# Minibinder against a DUF3906 family protein from Bacillales

The target is a DUF3906 family protein from Bacillales; the sequence used may be one domain of it.

Target sequence: MSKQEELFLYRVQVKEETKGTMYIVVLAPSDEKAFAFAEQELERHMIVTPKVKEWLLLEKRRVHSGSGYVIDPTETE

Starting binder, 91 residues: SNALAEGYTAEDALNLANQFRRLAGKADADPEITRTSIVFAKKVLRLIIEAFGYGEEAEEYIRMLDNAEPEDYERVLLEVADRIERLFASQ

Here is the predicted structure of the unmutated complex.
């Protein structure tokens, strides 16, 4: 049987002019789609068009059973 | 320039240059993560550098990044960072 498309979990940090620092998690099969999905999630979240100052990749990992990560609100970036 | 009306400052551009330097420092250890990080950084580069009216420079830097092979990532990332710093430090 043909192999299913591989998915990665992306965690990105975005610095936006009015909202400040936000973290976005998306599942995507490629880096370009990951950016597109993260941008869409950010736009859906905000009432106005985002003015982004920084997009920073924090983590990219392959998705498997048991995959996960810790979101520690005390971390600084 | 139009950058302040769009919410960007020279500090944002210099911070972008520092981001490229940090990526360069990691490029040999993990080229695949570096390639992914470049995708995200290019989008910010276009937003910020073009806002200052430096569209030709932005396209040049993006071409440099697009043409880089993994073995050249460190050199190219440092060069883009240097060019951004020179562009904004001379203002």
């Amino acid at each position: 049987m043909s192999k299913q498309e591989e998915l990665f979990l992306y965690r990105v940090q975005v610095k936006e002019e009015t909202k400040g620092t936000m973290y976005i998690v998306v599942l995507a099969p490629s880096d370009e789609k990951a950016f597109a999905f993260a941008e869409q999630e950010l736009e859906r979240h905000m009432i106005v068009t985002p003015k982004v100052k920084e997009w920073l990749l924090l983590e990219k990992r392959r998705v498997h059973s048991g995959s996960g990560y810790v979101i520690d609100p005390t971390e600084t970036e | 320039s139009n950058a302040l009306a769009e919410g960007y400052t020279a500090e944002d551009a210099l911070n972008l240059a520092n981001q490229f330097r940090r990526l360069a420092g990691k490029a040999d250890a993990d080229p695949e993560i570096t390639r992914t990080s470049i995708v995200f950084a290019k989008k910010v580069l276009r937003l910020i550098i073009e806002a200052f009216g430096y569209g030709e420079e932005a396209e040049e830097y993006i071409r440099m990044l697009d043409n880089a092979e993994p073995e050249d990532y460190e050199r190219v990332l440092l060069e883009v960072a240097d060019r951004i710093e020179r562009l904004f430090a001379s203002q």

The structures and the verdicts on binding given here are all computed by structure prediction; none of them has been measured.

1. The starting design is the first incumbent, and design 1 changes its serine 37 to threonine. Ser37 sits on the binder's helix 3, where it makes only marginal contact with the target's Leu57. The change adds one methyl group and keeps the hydroxyl. Predicted affinity decreases, and the starting design remains the incumbent. The model no longer places the binder on the target with any confidence, so there are no new contacts to read. Even a small gain in bulk may be awkward here, but so slight an original contact does not really explain the loss.

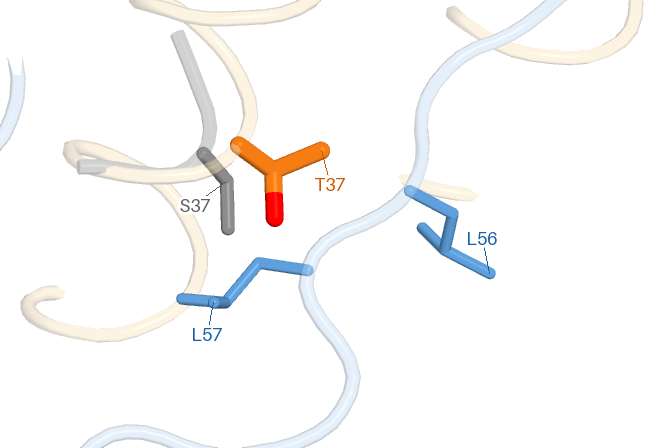
Close-up of serine 37 to threonine, with the old side chain in gray, the new one in orange and the target's Leu56 and Leu57 in blue. Throughout, dashed lines are the polar contacts of just the one model drawn; the text goes by what most predictions agree on, which may be fewer bonds.

2. Design 2 changes valine 44 to leucine, again on helix 3. In the incumbent, Val44 rests against the target's Glu54 and Trp55, on the strand that forms one side of the site. Leucine is also nonpolar but one carbon longer. Predicted affinity increases, and this design becomes the incumbent. Leu44 now lies against Val52, Lys53 and Glu54, while elsewhere the binder's Tyr8 gains contact with Lys51 and its Val39 with Glu32. The likely reason is that the larger nonpolar side chain covers more of this strand, although its contact with Trp55 is not kept in this model.

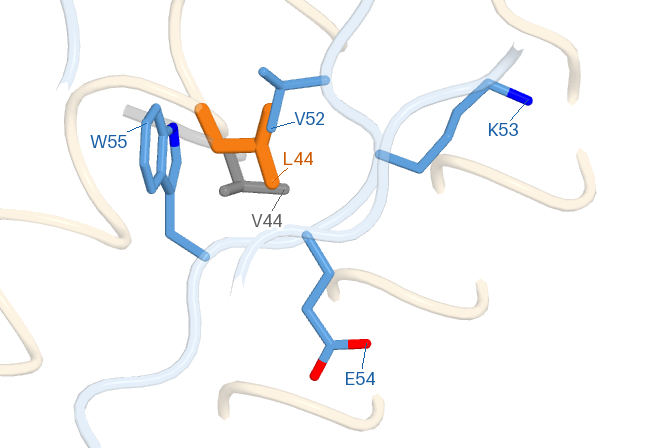
Close-up of valine 44 to leucine, with the target's Val52, Lys53, Glu54 and Trp55.

3. Design 3 keeps Leu44 and changes alanine 41 to asparagine. Ala41 is on helix 3, between Phe40 and the residues that lead to Leu44, and has no steady contact with the target. Asparagine brings a larger, polar side chain that can form hydrogen bonds. Predicted affinity increases greatly, and the design with Asn41 is the new incumbent. Asn41 itself only grazes the target's Trp55, but Leu44 now touches Trp55 as well. A polar group may suit the edge of this aromatic residue, yet the contacts are too modest to account for so large a gain.

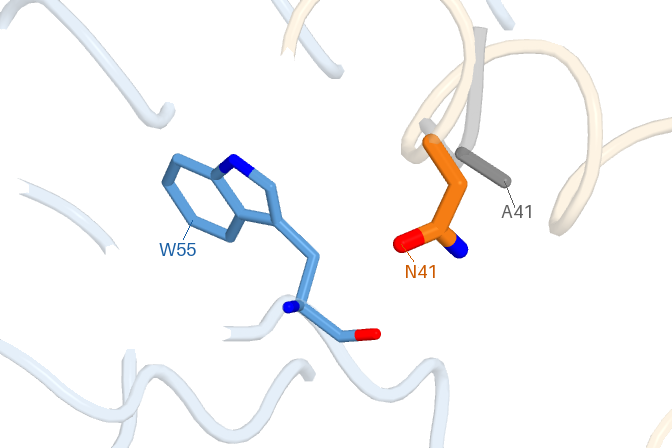
Close-up of alanine 41 to asparagine, with the target's Trp55.

4. Design 4 changes phenylalanine 40 to tryptophan. Phe40 is in the middle of the helix 3 face and touches five target residues: Tyr10, Val12, Ala34, Phe35 and Trp55. Tryptophan is still aromatic and largely nonpolar, but bigger. Predicted affinity decreases greatly, so Phe40 stays. No confident placement of the binder survives the change. Since the chemistry is otherwise similar, the extra size is the likeliest problem, which would mean that the space around Phe40 is already well filled.

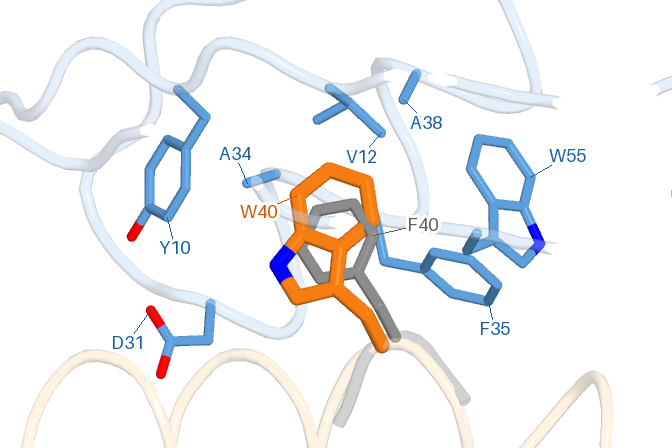
Close-up of phenylalanine 40 to tryptophan, with the target's Tyr10, Val12, Asp31, Ala34, Phe35, Ala38 and Trp55.

5. Design 5 changes arginine 35 to tyrosine. On helix 3, Arg35 forms a salt bridge with the target's Asp31, but it also lies close to Lys60, which carries the same positive charge. Tyrosine gives up the charge and brings an aromatic ring with a hydroxyl. Predicted affinity stays about the same, and the incumbent is kept. Tyr35 rests against Asp31 and hydrogen-bonds to Glu32. Elsewhere, the side chain of Asn41 gains a hydrogen bond to the backbone of Trp55, while Thr36 loses its hydrogen bond to Lys60. The new polar contacts may roughly make up for the lost salt bridge.

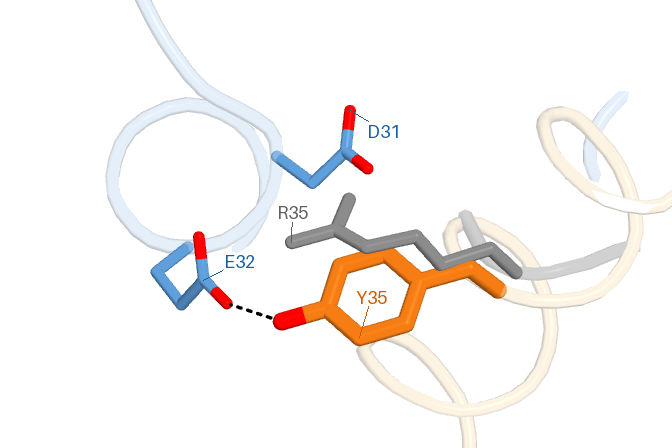
Close-up of arginine 35 to tyrosine, with the target's Asp31 and Glu32.

6. Design 6 changes glutamine 19 to arginine. Gln19, on the binder's helix 2, lies against the target's Glu54, and its side chain hydrogen-bonds to the backbone of Trp55. Arginine is longer and positively charged, which on paper suits a neighbor like Glu54. Predicted affinity is essentially unchanged, and Gln19 remains in the incumbent. Arg19 still lies against Glu54 but now hydrogen-bonds to the backbone of Lys53 instead. Asn41 again gains its bond to the backbone of Trp55, while the binder's Arg22 loses a salt bridge with Glu54. One plausible reading is that the added positive charge brings little because Arg22 was already serving Glu54.

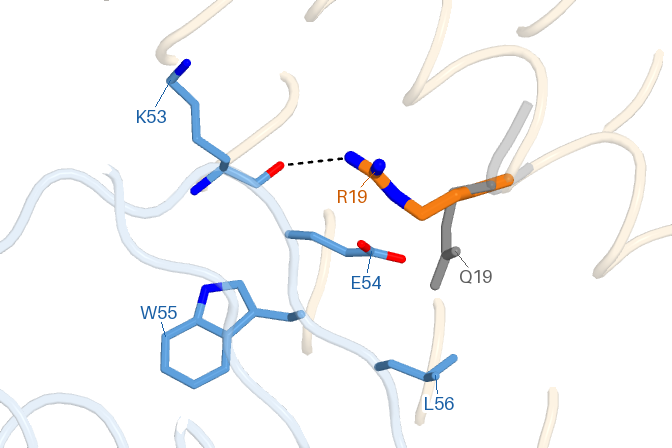
Close-up of glutamine 19 to arginine, with the target's Lys53, Glu54, Trp55 and Leu56.

7. Design 7 returns to position 40 and changes phenylalanine 40 to aspartate. The incumbent's Phe40 still touches Tyr10, Val12, Ala34, Phe35 and Trp55. Aspartate is smaller and negatively charged. Predicted affinity decreases greatly, and the incumbent stands. The model loses its confident placement of the binder. A charged group is probably a poor match for surroundings so rich in nonpolar and aromatic side chains, and it also leaves much of phenylalanine's volume empty.

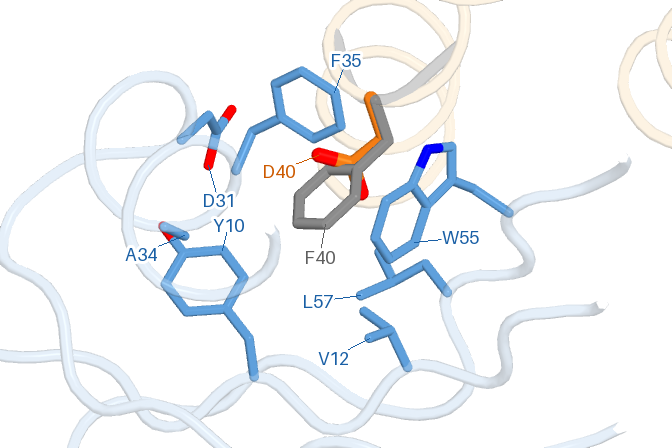
Close-up of phenylalanine 40 to aspartate, with the variant laid onto the earlier design's pose and the target's Tyr10, Val12, Asp31, Ala34, Phe35, Trp55 and Leu57.

8. Design 8 changes threonine 36 to lysine. Thr36 is on helix 3, in contact with the target's Tyr10, Asp31, Leu57 and Lys60, and it hydrogen-bonds to both Asp31 and Lys60. Lysine is much longer and carries a positive charge, which could attract Asp31 but repel Lys60. The result is a large decrease in predicted affinity, and Thr36 is retained. No confident binding arrangement is left. Lysine's greater length, in a spot where a small residue already touches four neighbors, is a likely cause.

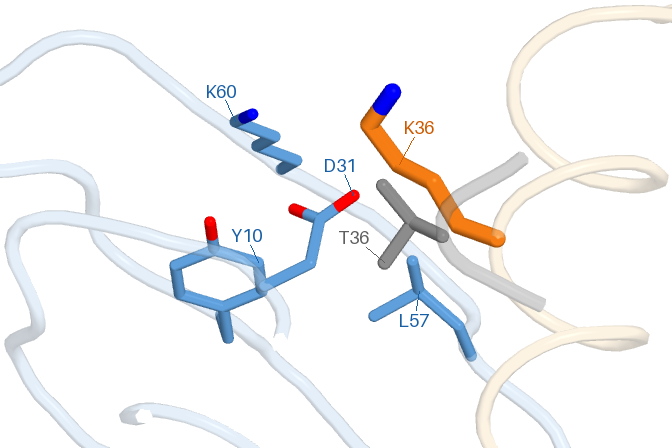
Close-up of threonine 36 to lysine, with the target's Tyr10, Asp31, Leu57 and Lys60.

9. Design 9 changes phenylalanine 40 to methionine, at the same contacts with Tyr10, Val12, Ala34, Phe35 and Trp55. Methionine is nonpolar and fairly large, but it is flexible and has no ring. Predicted affinity again decreases greatly, leaving the incumbent in place. The binder is no longer placed with confidence. Nonpolar character alone therefore seems not to be enough here; the flat aromatic ring probably matters too.

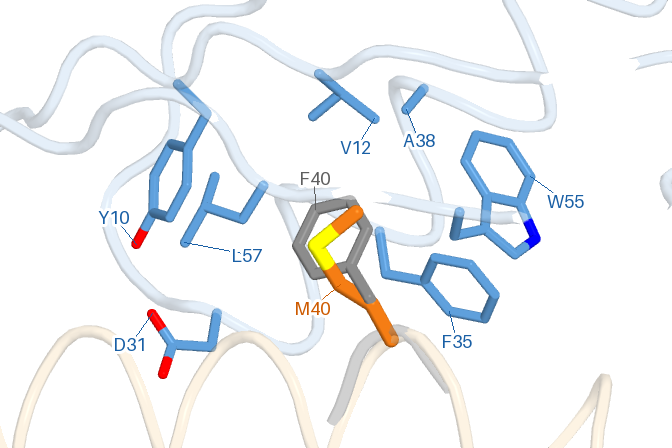
Close-up of phenylalanine 40 to methionine, with the target's Tyr10, Val12, Asp31, Phe35, Ala38, Trp55 and Leu57.

10. Design 10 changes leucine 44 to lysine. In the incumbent, Leu44 touches the target's Val52, Lys53, Glu54 and Trp55. Lysine replaces a nonpolar side chain with a longer, positively charged one. Predicted affinity decreases greatly, and Leu44 is kept. Here the model still shows contacts: the side chain of Lys44 hydrogen-bonds to the backbone of Lys53, and the binder's Glu32 comes to rest against Lys60. But Tyr8 loses its hydrogen bond to the backbone of Val52, and both Tyr8 and Asp12 lose contact with Lys53. Placing a positive charge beside Lys53, where a nonpolar group had been, probably disturbs this edge of the interface.

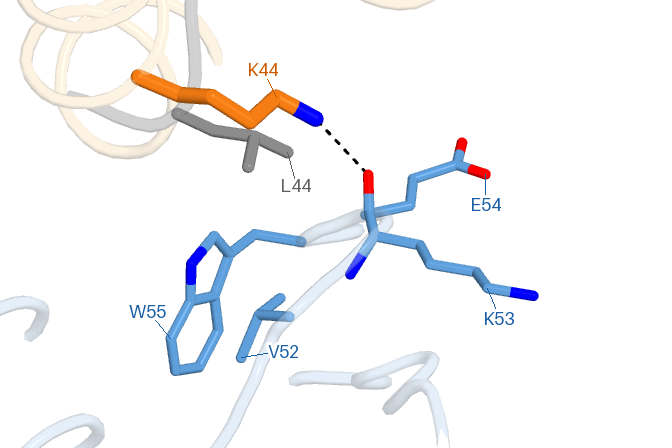
Close-up of leucine 44 to lysine, with the target's Val52, Lys53, Glu54 and Trp55.

11. Design 11 changes glutamate 32 to valine. Glu32, on helix 3, forms a salt bridge with the target's Lys60. Valine is smaller, nonpolar and uncharged, so it cannot replace that link. Predicted affinity barely moves, and the incumbent keeps Glu32. Val32 makes only slight contact with Lys60. Asn41 gains its hydrogen bond to the backbone of Trp55, and Arg35 no longer sits close to Lys60. The salt bridge may contribute little overall, as pairs of charges exposed to water often do.

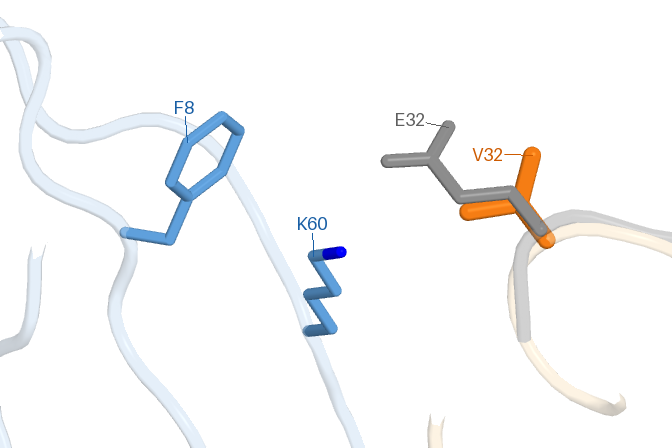
Close-up of glutamate 32 to valine, with the target's Phe8 and Lys60.

12. Design 12 changes glutamate 6 to histidine. Glu6 is on helix 1, and it is its backbone, not its side chain, that hydrogen-bonds to the target's Lys51. Predicted affinity holds steady, and the incumbent is unchanged. His6 keeps the same backbone hydrogen bond, which probably explains why the swap matters so little. Elsewhere, Asn41 bonds to the backbone of Trp55, Tyr8 loses contact with Lys53, and Arg35 moves out of Lys60's vicinity.

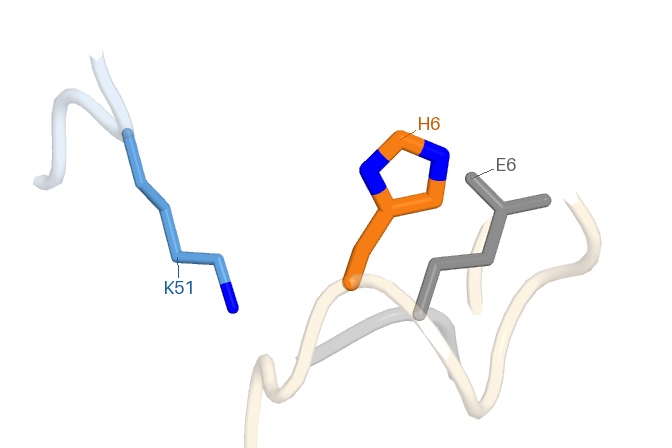
Close-up of glutamate 6 to histidine, with the target's Lys51.

13. Design 13 changes threonine 36 to tyrosine. As before, Thr36 touches Tyr10, Asp31, Leu57 and Lys60 and hydrogen-bonds to Asp31 and Lys60. Tyrosine keeps a hydroxyl but adds a bulky ring. Predicted affinity falls greatly, and Thr36 stays. Again there is no confident placement. Tyrosine is uncharged, unlike the lysine of design 8, so the feature these two replacements share is size, which points to limited room.

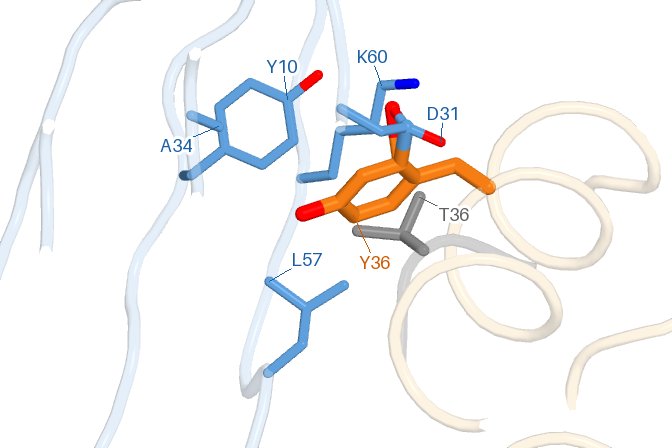
Close-up of threonine 36 to tyrosine, with the target's Tyr10, Asp31, Ala34, Leu57 and Lys60.

14. Design 14 changes phenylalanine 40 to histidine, at the same five-residue contact. Histidine has an aromatic ring, but a smaller and more polar one. Predicted affinity drops by a large margin, and the incumbent holds. The model finds no confident arrangement. Polarity is the likely fault, since a ring by itself does not rescue the position.

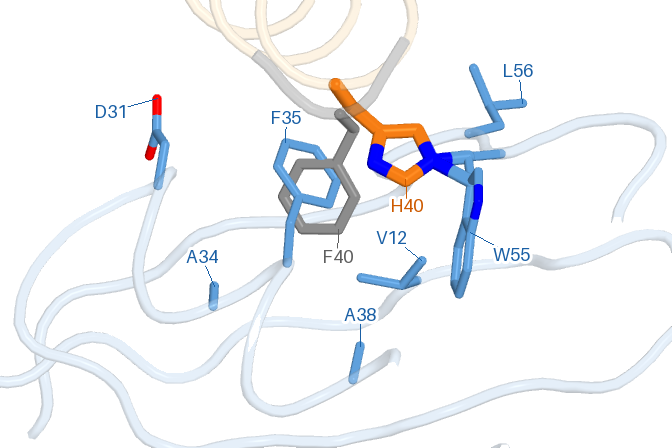
Close-up of phenylalanine 40 to histidine, with the target's Val12, Asp31, Ala34, Phe35, Ala38, Trp55 and Leu56.

15. Design 15 changes glycine 55 to proline. Gly55 is at helix 4, away from the target, with no steady contact. Glycine is the most flexible residue and proline the most rigid. Predicted affinity increases, and this design becomes the incumbent. Pro55 does not touch the target either. Asn41 gains its hydrogen bond to the backbone of Trp55, Gln19 loses contact with Glu54, and Arg35 is no longer near Lys60. That Asn41 bond also appears in designs 5, 6, 11 and 12 without any gain, so it is not a sufficient explanation. A stiffer binder backbone is possible, but the contacts cannot confirm it.

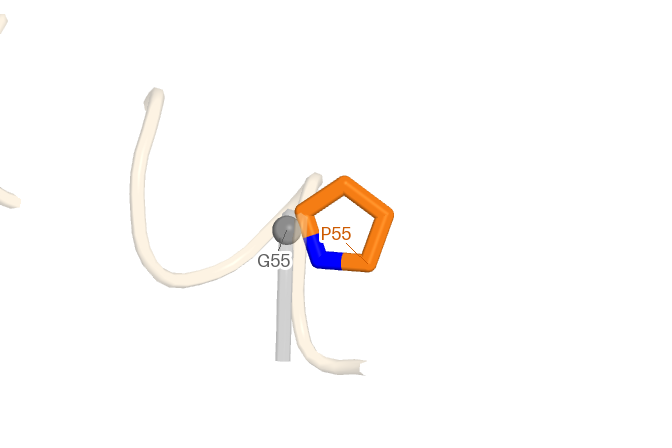
Close-up of glycine 55 to proline, where no target residue is close enough to be drawn.

16. Design 16 changes valine 39 to lysine. Val39, on helix 3, rests against the target's Asp31 and Glu32. Lysine's positive charge might be expected to suit two acidic neighbors. Instead, predicted affinity decreases greatly, and the incumbent stays. The binder is no longer placed with confidence. Opposite charge is evidently not enough in the model; lysine's length may be a poor fit where compact valine sits.

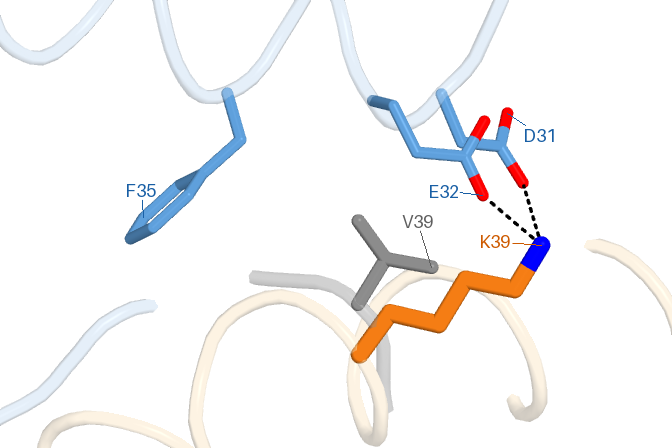
Close-up of valine 39 to lysine, with the target's Asp31, Glu32 and Phe35.

The overall best is design 15, which carries Leu44, Asn41 and Pro55. Its predicted affinity is far higher than that of the starting design.

Final binder: SNALAEGYTAEDALNLANQFRRLAGKADADPEITRTSIVFNKKLLRLIIEAFGYPEEAEEYIRMLDNAEPEDYERVLLEVADRIERLFASQ

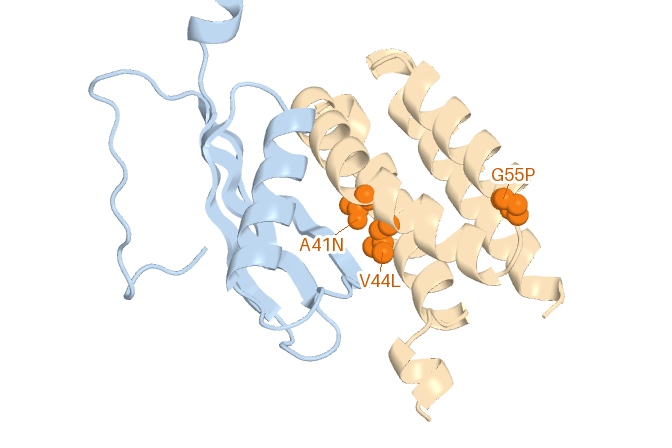
The whole final complex, with the target in pale blue, the binder in pale orange and the side chains that differ from the start as orange spheres.

**What this target wants from a binder**

The predictions favor a helix that presents a nonpolar, closely fitted face to the target. Phe40 is its center, set among Tyr10, Val12, Ala34, Phe35 and Trp55. Tryptophan, methionine, histidine and aspartate all fail there, so the position appears to need a nonpolar aromatic ring of phenylalanine's size. Position 36 favors a small residue that can hydrogen-bond to Asp31; both larger replacements fail. Position 39 favors compact valine over lysine, despite the acidic residues nearby. Position 44 favors a nonpolar side chain, with leucine better than valine and lysine much worse.

Asparagine at 41 is strongly favored over alanine, and proline at 55 over glycine, though the contacts explain neither well. Positions 6, 19, 32 and 35 tolerate the single replacements tried, so their side chains are reasonable places to adjust other properties. Position 37 is less forgiving than its slight contact suggests. The main things to avoid are extra bulk at 36 and 40, and lysine along the helix 3 face at 36, 39 and 44, even where an acidic neighbor seems to invite it.